Mutating a nanobody against a bacterial thymidylate synthase

A tryptophan on a helix near the C terminus was the most distinctive residue of the site, a large aromatic ring among a mix of aliphatic and charged side chains. The target was a bacterial protein annotated as thymidylate synthase, possibly a single domain of it, and the binder was a 113-residue nanobody. All structures and outcomes here were computed, and none was confirmed by experiment.

Target sequence: MQITHLLEYTSRTQLRQWLAENHQTAKECWVTVNRSKQPRTDCIPYVEAVEEALCFGWIDSTVKRLPDGRCAQRLSPRRKSSHWTDLNLQRCRSLAERGLMTEAGWQAMPE

Starting nanobody: QVQLVESGGGLVQPGRSLRLSCAASGYKSGVRYNAWYRQAPGKQRELVASIFKKKFEYYADSVKGRFTISRDNGKNTVYLQMNSLKPEDTAVYYCNVNARRYWGQGTQVTVSS

Backbone model:
């Protein structure tokens, strides 16, 4: 799977803006994330990228390691029949309580 | 248009119970997440309880074991059963649907001797 559109963002706010504009029309994105224990300022913490994806009915999948220690995280629209882990359901509950969920995120949730 | 109506508040003595209701309509995505907040005079609105997917219930530590949130599957109505009420529970109670920034008038709960 090739990285097609790498979003080299440093804050979740940038990713949120991209998702707000593109979540209905784009098939995927790749975003630079930090999956390590050591803090980084040149990319988004992995969990924050997953959270923004969930807010718009998207999900994380494939990850590729970059030479500089960051990861390229694939995000794509969640299918209606997709499996929901308890962890992602708990993330959605927390996001709702923080006022971050969008209508698209709610529409992607199971009944 | 979205509508949110809270009811069931009142004046009660400590140790008594009240059951709050919230009727909601006009939500295009349906009602998926319900929450009760409360606001005491001079304080910020705080989350009291929430329910998601009939299964994931949250309660603030101050109300755990005393309050129960529930939802009527056949109606867009959410409930808060408040048992063993304390003076500290005195507040205006608001329901919230799908975490939207839309609030009704709330329902006053007063617990005093």
């Amino acid at each position: 799977m090739q990285i097609t559109h790498l979003l080299e963002y440093t804050s979740r706010t940038q990713l949120r803006q991209w998702l707000a504009e593109n979540h209905q029309t784009a098939k995927e994105c790749w975003v630079t994330v930090n999956r390590s224990k050591q803090p980084r300022t040149d990319c988004i913490p992995y969990v924050e990228a997953v959270e923004e994806a969930l807010c718009f009915g998207w999900i994380d999948s494939t990850v590729k390691r970059l030479p500089d220690g960051r990861c390229a995280q694939r995000l794509s629209p969640r299918r209606k029949s997709s499996h929901w882990t308890d962890l992602n359901l708990q993330r959605c509950r927390s996001l709702a309580e923080r006022g971050l969920m969008t209508e698209a995120g709610w529409q992607a949730m199971p009944e | 248009q979205v509508q949110l109506v809270e009811s069931g508040g009142g004046l009660v003595q400590p140790g008594r119970s009240l059951r709050l209701s919230c009727a909601a309509s006009g939500y295009k995505s349906g009602v998926r997440y319900n929450a009760w907040y409360r606001q005491a005079p001079g304080k910020q609105r705080e989350l009291v309880a929430s329910i998601f997917k009939k299964k994931f219930e949250y309660y603030a530590d101050s109300v755990k074991g005393r309050f129960t949130i529930s939802r009527d599957n056949g109606k867009n109505t959410v409930y808060l059963q408040m048992n063993s009420l304390k003076p500290e529970d005195t507040a205006v109670y608001y329901c919230n649907v799908n975490a939207r920034r839309y609030w009704g008038q709330g329902t006053q709960v007063t617990v005093s001797s």

Residues were numbered sequentially along each chain, not by an antibody scheme.

Step 1. The mutation A99G removed a methyl group from CDR3. The starting design could not be placed reliably on the target, so the alanine had no assignable contacts. Predicted affinity was higher, and A99G was carried forward. The nanobody now settled with its glycine grazing target A96, G99 and W106, which suggested that a close approach there needed minimal bulk or a more adaptable backbone.

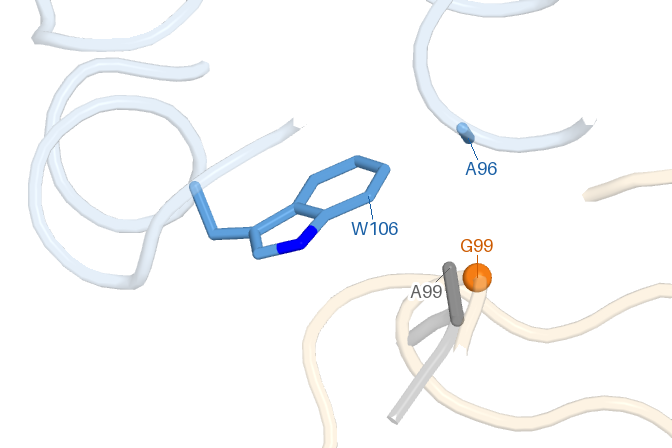
A99G beside target A96 and W106, with the old side chain in gray, the new in orange and target residues in blue. These views use one predicted model apiece and draw its polar contacts as dashes; the text counts only contacts that most of the models share.

Step 2. In CDR2, K55Y replaced a lysine that had no consistent partner on the target. Predicted affinity was essentially unchanged, and the lysine stayed. The tyrosine rested against target P110, but this ring-on-proline contact apparently added little.

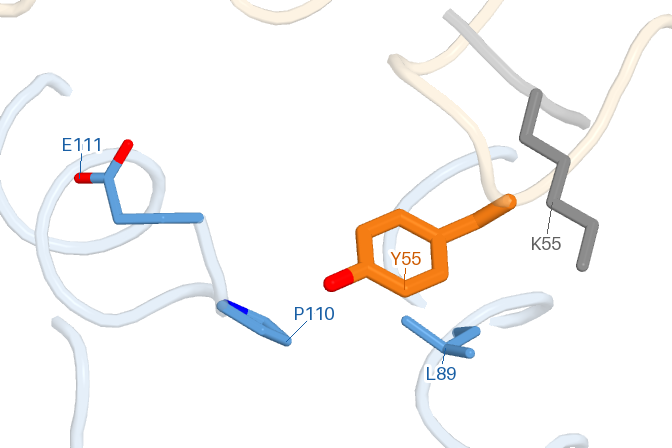
K55Y with target L89, P110 and E111, the old binder laid onto the new pose.

Step 3. S29R put an arginine in CDR1, where the serine had lain against target E103. The variant was expected to bind about as well as the best design so far and was not kept. The arginine lay against target Q107 and formed no salt bridge with E103, so its charge seemed to go unused.

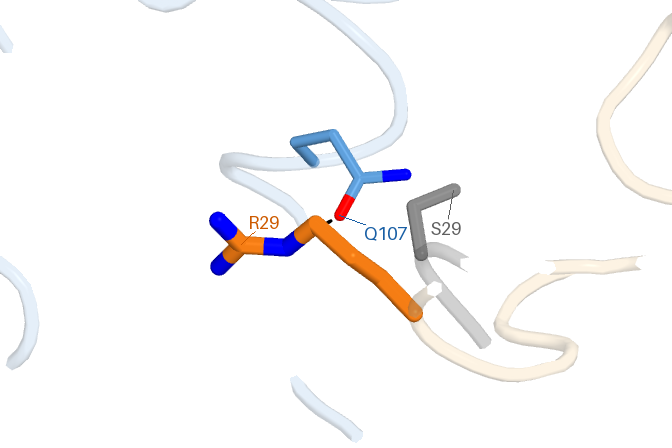
S29R with target Q107, the old binder laid onto the new pose.

Step 4. S50N in CDR2 was paired with N98Y in CDR3. The serine had brushed target R93, while the asparagine had lain against target W106 and hydrogen-bonded to it through its own backbone. Predicted affinity was lower, and both mutations were dropped. No reliable binding arrangement remained. Either larger side chain could have crowded the interface, but their effects were not separable.

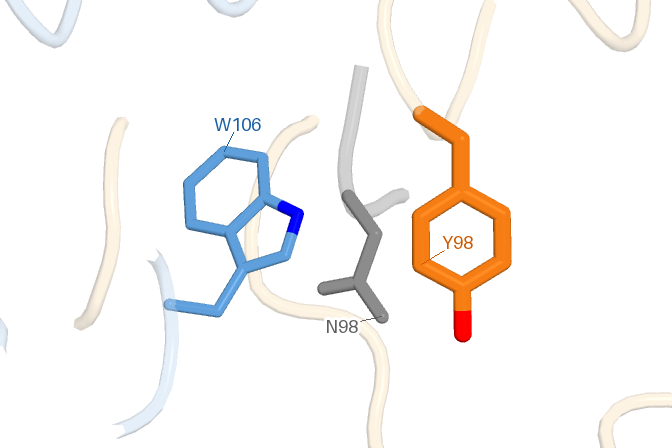
N98Y beside target W106.

Step 5. K53P changed a CDR2 lysine that had stretched across target M109, P110 and E111. The result was expected to be a stronger binder, and K53P joined A99G in the best design so far. The proline contacted only E111, but binder R32 gained a hydrogen bond to the target M109 backbone and packing against M109 and E111. Proline restricts the backbone, so the benefit may have come from a loop shape that seated neighbouring CDR1 better.

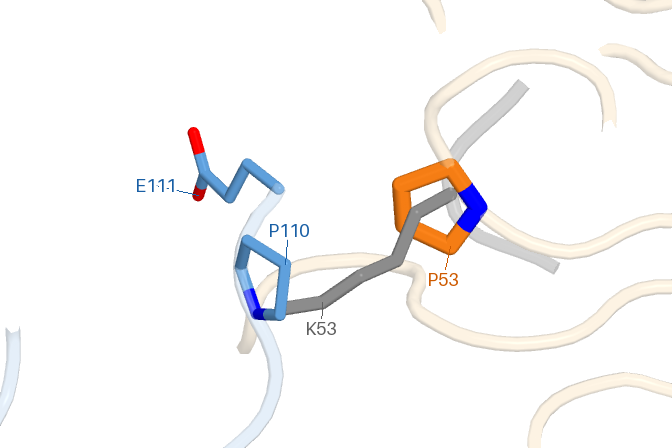
K53P with target P110 and E111, the old binder laid onto the new pose.

Step 6. P53S, G99Q and R101K were made together. The proline had contacted target E111; in CDR3, the glycine had skimmed target A96 and W106, and the arginine target R98 and G99. Predicted affinity was much lower, and the set was discarded. The serine only grazed target L89 and M109 through E111, the glutamine pressed against A96 and W106, and the lysine found no lasting partner. Binder L47 and F56 lost contact with target E97 and D86, respectively. A looser CDR2 and renewed bulk at binder position 99 were both plausible causes.

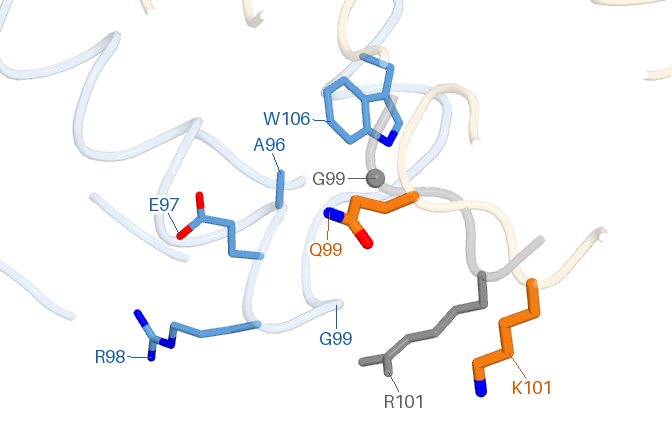
G99Q and R101K near target A96, E97, R98, G99 and W106.

Step 7. S29N came with F52R. The serine had only brushed target E103, whereas the CDR2 phenylalanine had nestled among target L89, C92, R93, W106 and M109. This variant was expected to be a far weaker binder and was set aside. It could not be placed with confidence. A positive charge in a largely hydrophobic patch, next to target R93, was the likelier cause, although it was not tested alone.

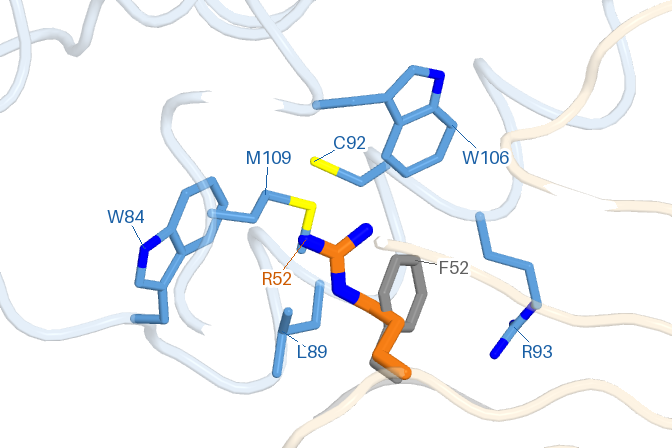
F52R among target W84, L89, C92, R93, W106 and M109, the variant laid onto the earlier design's pose.

Step 8. R32M and F56W altered CDR1 and CDR2. The arginine had hydrogen-bonded to the backbone of target W106 and M109, packed against both and E111, and formed a salt bridge with E111. The phenylalanine had covered target D86, L89 and Q90. Predicted affinity was sharply lower, and neither mutation was kept. The methionine retained only W106 and the new tryptophan only L89. Binder K54 reached target E111, but binder Y33 and F52 lost target R93 and L89, respectively. Methionine could not replace arginine's polar bonds, which probably mattered, though the larger ring may have contributed.

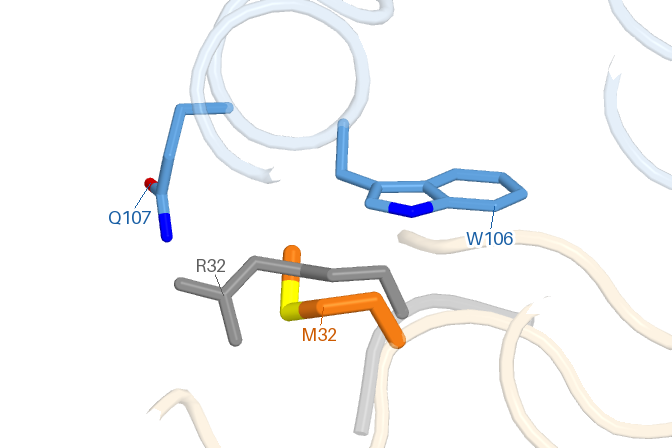
R32M with target W106 and Q107, the old binder laid onto the new pose.

Step 9. S50G removed the CDR2 side chain that lightly touched target R93. Predicted affinity was far lower, so the serine stayed. The variant had no dependable pose, which so slight a contact did not explain. The serine may have supported the nanobody's own local structure.

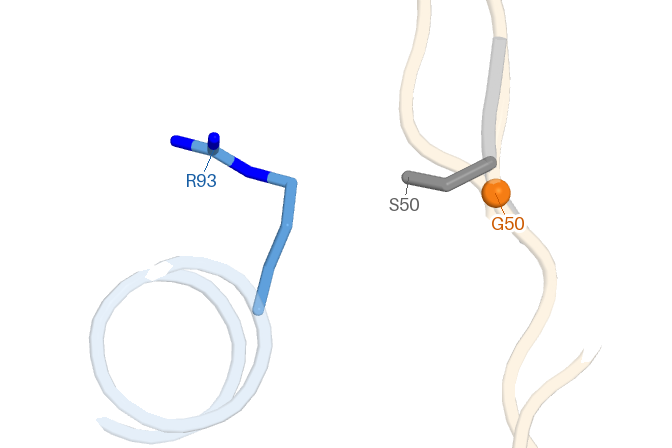
S50G beside target R93.

Step 10. Y58F took the hydroxyl off a CDR2 tyrosine lying against target R93. Predicted affinity held level, and the best design so far stood. The phenylalanine kept that contact, while binder R32 gained a hydrogen bond to the target Q107 backbone and lost its packing against M109. The hydroxyl appeared dispensable.

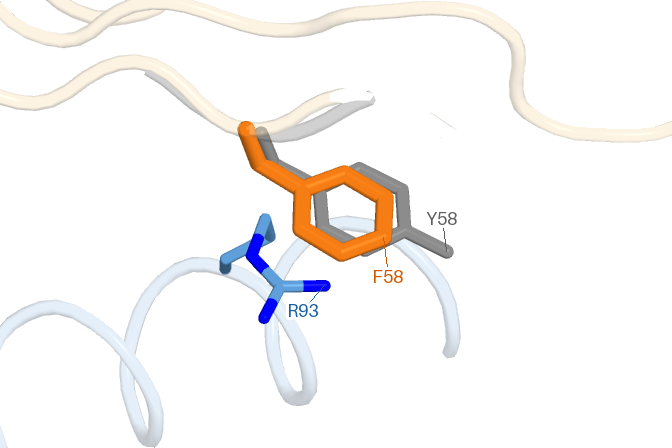
Y58F beside target R93.

Step 11. N98I replaced the CDR3 asparagine that lay against target W106 and bonded to it through its backbone. A much weaker binder was expected, and the mutation was rejected. No reliable pose was found. A branched, nonpolar side chain seemed a poor substitute for a compact polar one beside the tryptophan.

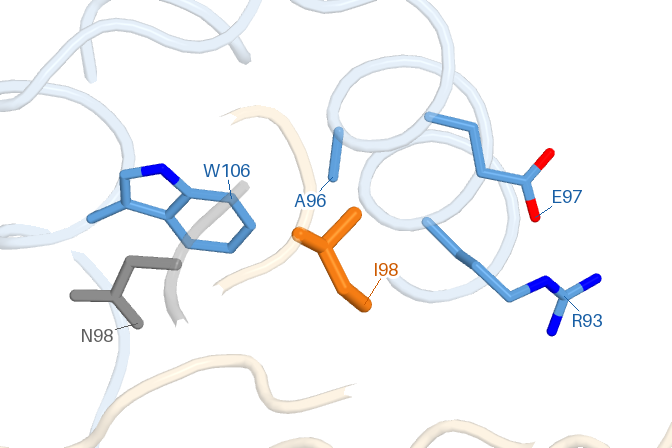
N98I near target R93, A96, E97 and W106, the variant laid onto the earlier design's pose.

Step 12. S29T and G30N in CDR1 were combined with Y58M. The serine had grazed target E103, the glycine had no regular partner, and the tyrosine had rested on target R93. Predicted affinity was lower, and none was retained. The threonine hydrogen-bonded to E103 and touched target Q107, the asparagine stayed free, and the methionine kept R93. However, target E111 lost its salt bridge with binder R32 and its contact with binder P53, and binder F56 left target D86. Those losses may have outweighed the new bond.

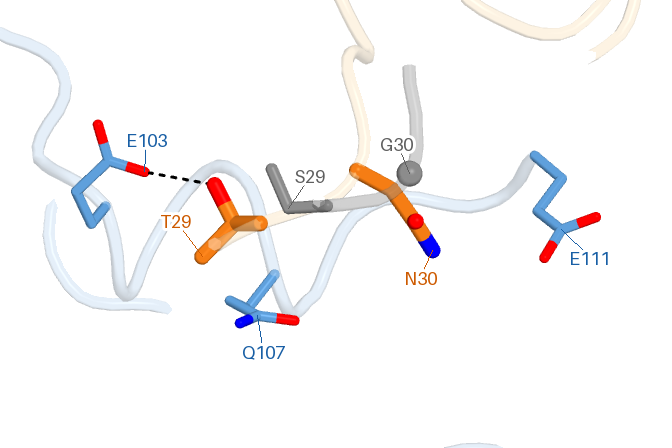
S29T and G30N near target E103, Q107 and E111.

Step 13. Y58S and R101E replaced the tyrosine on target R93 and the arginine that skimmed target R98 and G99. The pair was expected to give a weaker binder and was dropped. The serine hardly reached R93, and the glutamate made no lasting contact. Binder R32 no longer packed against target M109 and E111, nor binder Y33 against R93. The interface seemed to loosen beyond the mutated sites, with neither mutation clearly responsible.

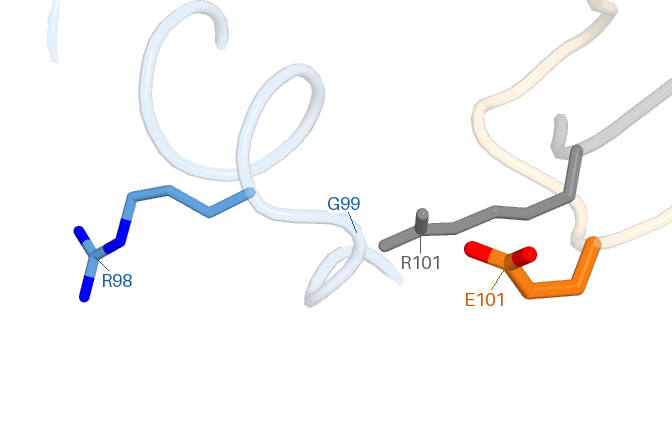
R101E near target R98 and G99.

Step 14. S50M lengthened the small CDR2 residue at the edge of target R93. Predicted affinity was lower, and the serine remained. The methionine packed against R93, and binder S29, P53 and K54 picked up target W106, M109 and L89, respectively. Meanwhile binder Y33 lost R93, and binder R32 lost both packing and its salt bridge with target E111. The added bulk probably displaced interactions worth more than those it created.

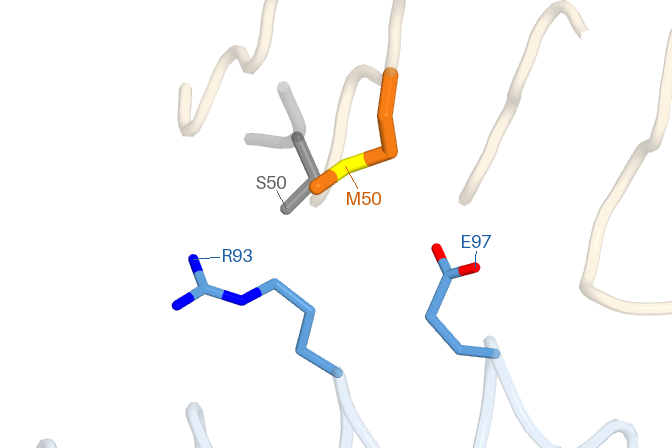
S50M beside target R93 and E97.

Step 15. V31R and Y33L in CDR1 were made with Y58S. The valine had no stable contact, Y33 had covered target R93, A96 and W106, and Y58 had also touched R93. Predicted affinity was higher, and all three entered the best design so far. In a shifted pose, the new arginine hydrogen-bonded to the target M109 backbone and lay against E111, forming a salt bridge. The leucine kept A96 and W106, and the serine just grazed R93. Binder R32 gave up M109 and its packing against E111 but formed a salt bridge with target E103, while binder P53 and K54 gained target M109 and L89, respectively. Two arginines, each paired with a glutamate, offered a plausible explanation, though no mutation was isolated.

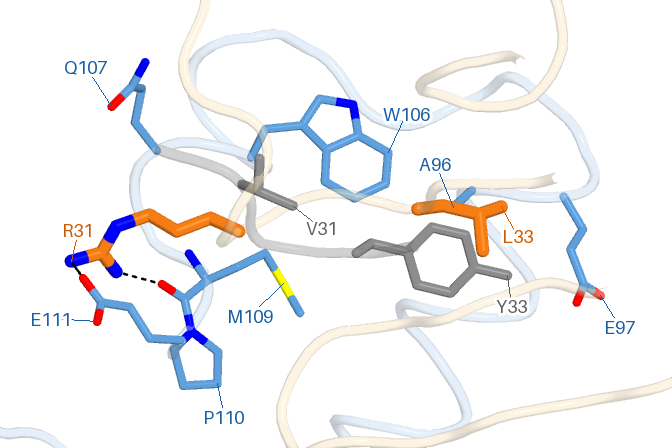
Y33L and V31R with target A96, E97, W106, Q107, M109, P110 and E111.

Step 16. L33I was paired with R100Q. The leucine had sat against target A96 and W106, and the CDR3 arginine had no persistent contact. The variant was expected to be a far weaker binder and was discarded. It no longer adopted a trustworthy pose. Isoleucine's branch near the backbone may have fitted badly, but an indirect effect of losing the arginine could not be excluded.

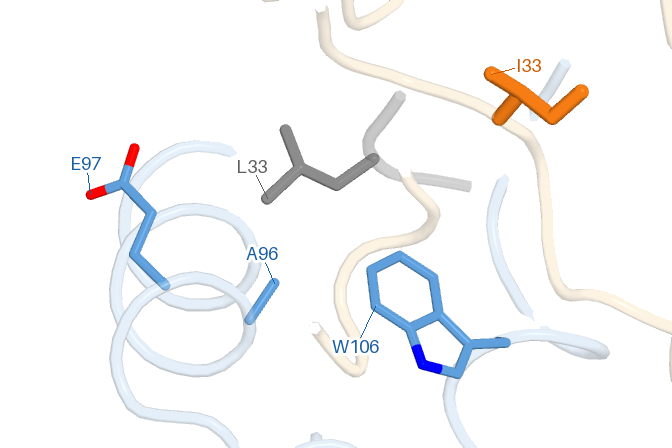
L33I near target A96, E97 and W106, the variant laid onto the earlier design's pose.

Step 17. G30S added a small side chain where CDR1 had glanced off target P110 and E111. Predicted affinity scarcely moved, and the glycine stayed. The serine lay against E111 without a hydrogen bond, apparently too peripheral a contact to matter.

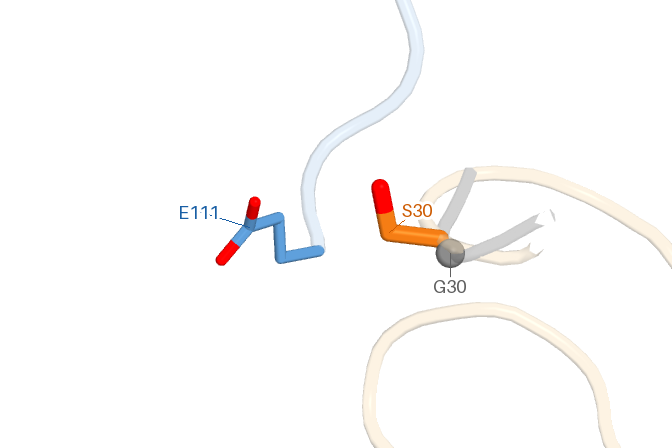
G30S beside target E111.

Step 18. S50R placed a long, positive side chain where the serine had brushed target R93. Predicted affinity was much lower, and the mutation was not kept. The nanobody took a different pose, with the new arginine against target W106 and salt-bridged to E103. Its bulk, and perhaps repulsion from R93, likely made the earlier arrangement unfavorable.

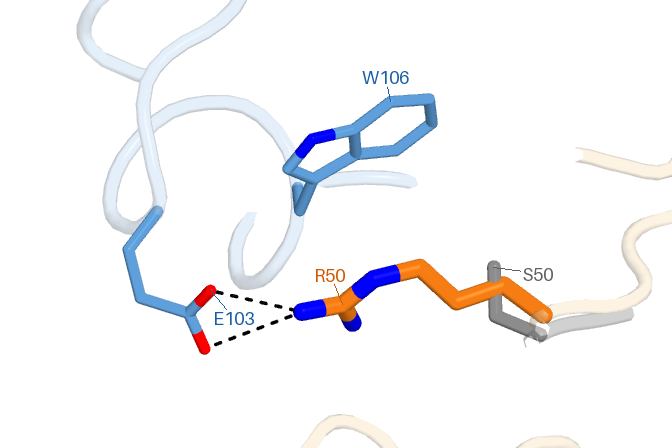
S50R with target E103 and W106, the old binder laid onto the new pose.

Step 19. F52L and N98D were made together. The phenylalanine had contacted target L89, C92, R93, W106 and M109, and the asparagine by now only rested against W106. This design was expected to be a stronger binder, and both mutations were kept. The leucine touched just L89 and R93, while the aspartate kept the packing against W106 and added a hydrogen bond to it. Binder R31 gained a hydrogen bond to the target Q107 backbone, and binder L33 and F56 reached target R93 and D86, respectively. Binder K54 lost target L89 and a backbone hydrogen bond with E111. The new polar bonds may have helped, as may a smaller hydrophobe that let its neighbours settle, but the credit could not be divided.

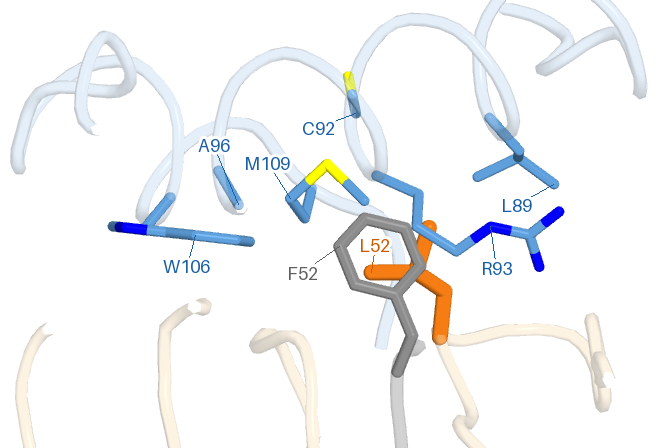
F52L among target L89, C92, R93, A96, W106 and M109.

The design from step 19 was the best overall, carrying V31R, Y33L, F52L, K53P, Y58S, N98D and A99G. Its predicted affinity was far higher than that of the starting nanobody, although confidence in its modelled interface was only moderate.

Final nanobody: QVQLVESGGGLVQPGRSLRLSCAASGYKSGRRLNAWYRQAPGKQRELVASILPKKFESYADSVKGRFTISRDNGKNTVYLQMNSLKPEDTAVYYCNVDGRRYWGQGTQVTVSS

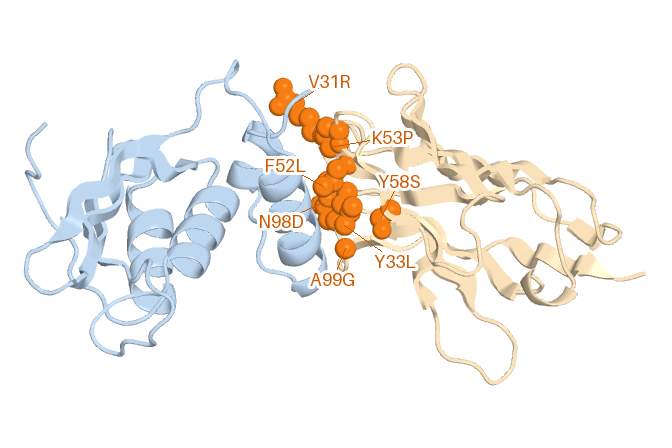
The whole final complex, with the target in pale blue, the binder in pale orange and side chains that differ from the start as orange spheres.

The predictions favored a binder that surrounded target W106 with R32, a leucine at position 33 and a compact polar residue at 98, aspartate in the best design, with glycine next door at 99. They favored arginines at binder positions 31 and 32, the first holding target E111 and the backbone of Q107 and M109, the second pairing with target E103. In CDR2 they favored a hydrophobic residue at 52 against target L89 and R93, proline at 53 against target M109 and P110, and phenylalanine at 56 across target D86, L89, Q90 and R93. Binder K54 on target P110 and binder R100 on target E97 and R98 completed the interface, while single mutations at binder positions 29, 30, 55 and 58 made little difference.

The predictions argued against replacing binder S50, however slight its contact, and against bulky hydrophobic residues at binder position 98. Less certainly, since these came with other mutations, they disfavored a positive charge at 52, isoleucine at 33, glutamine at 99 and the loss of R32. Variants that added contacts while giving up the salt bridge to target E111 were expected to be weaker binders.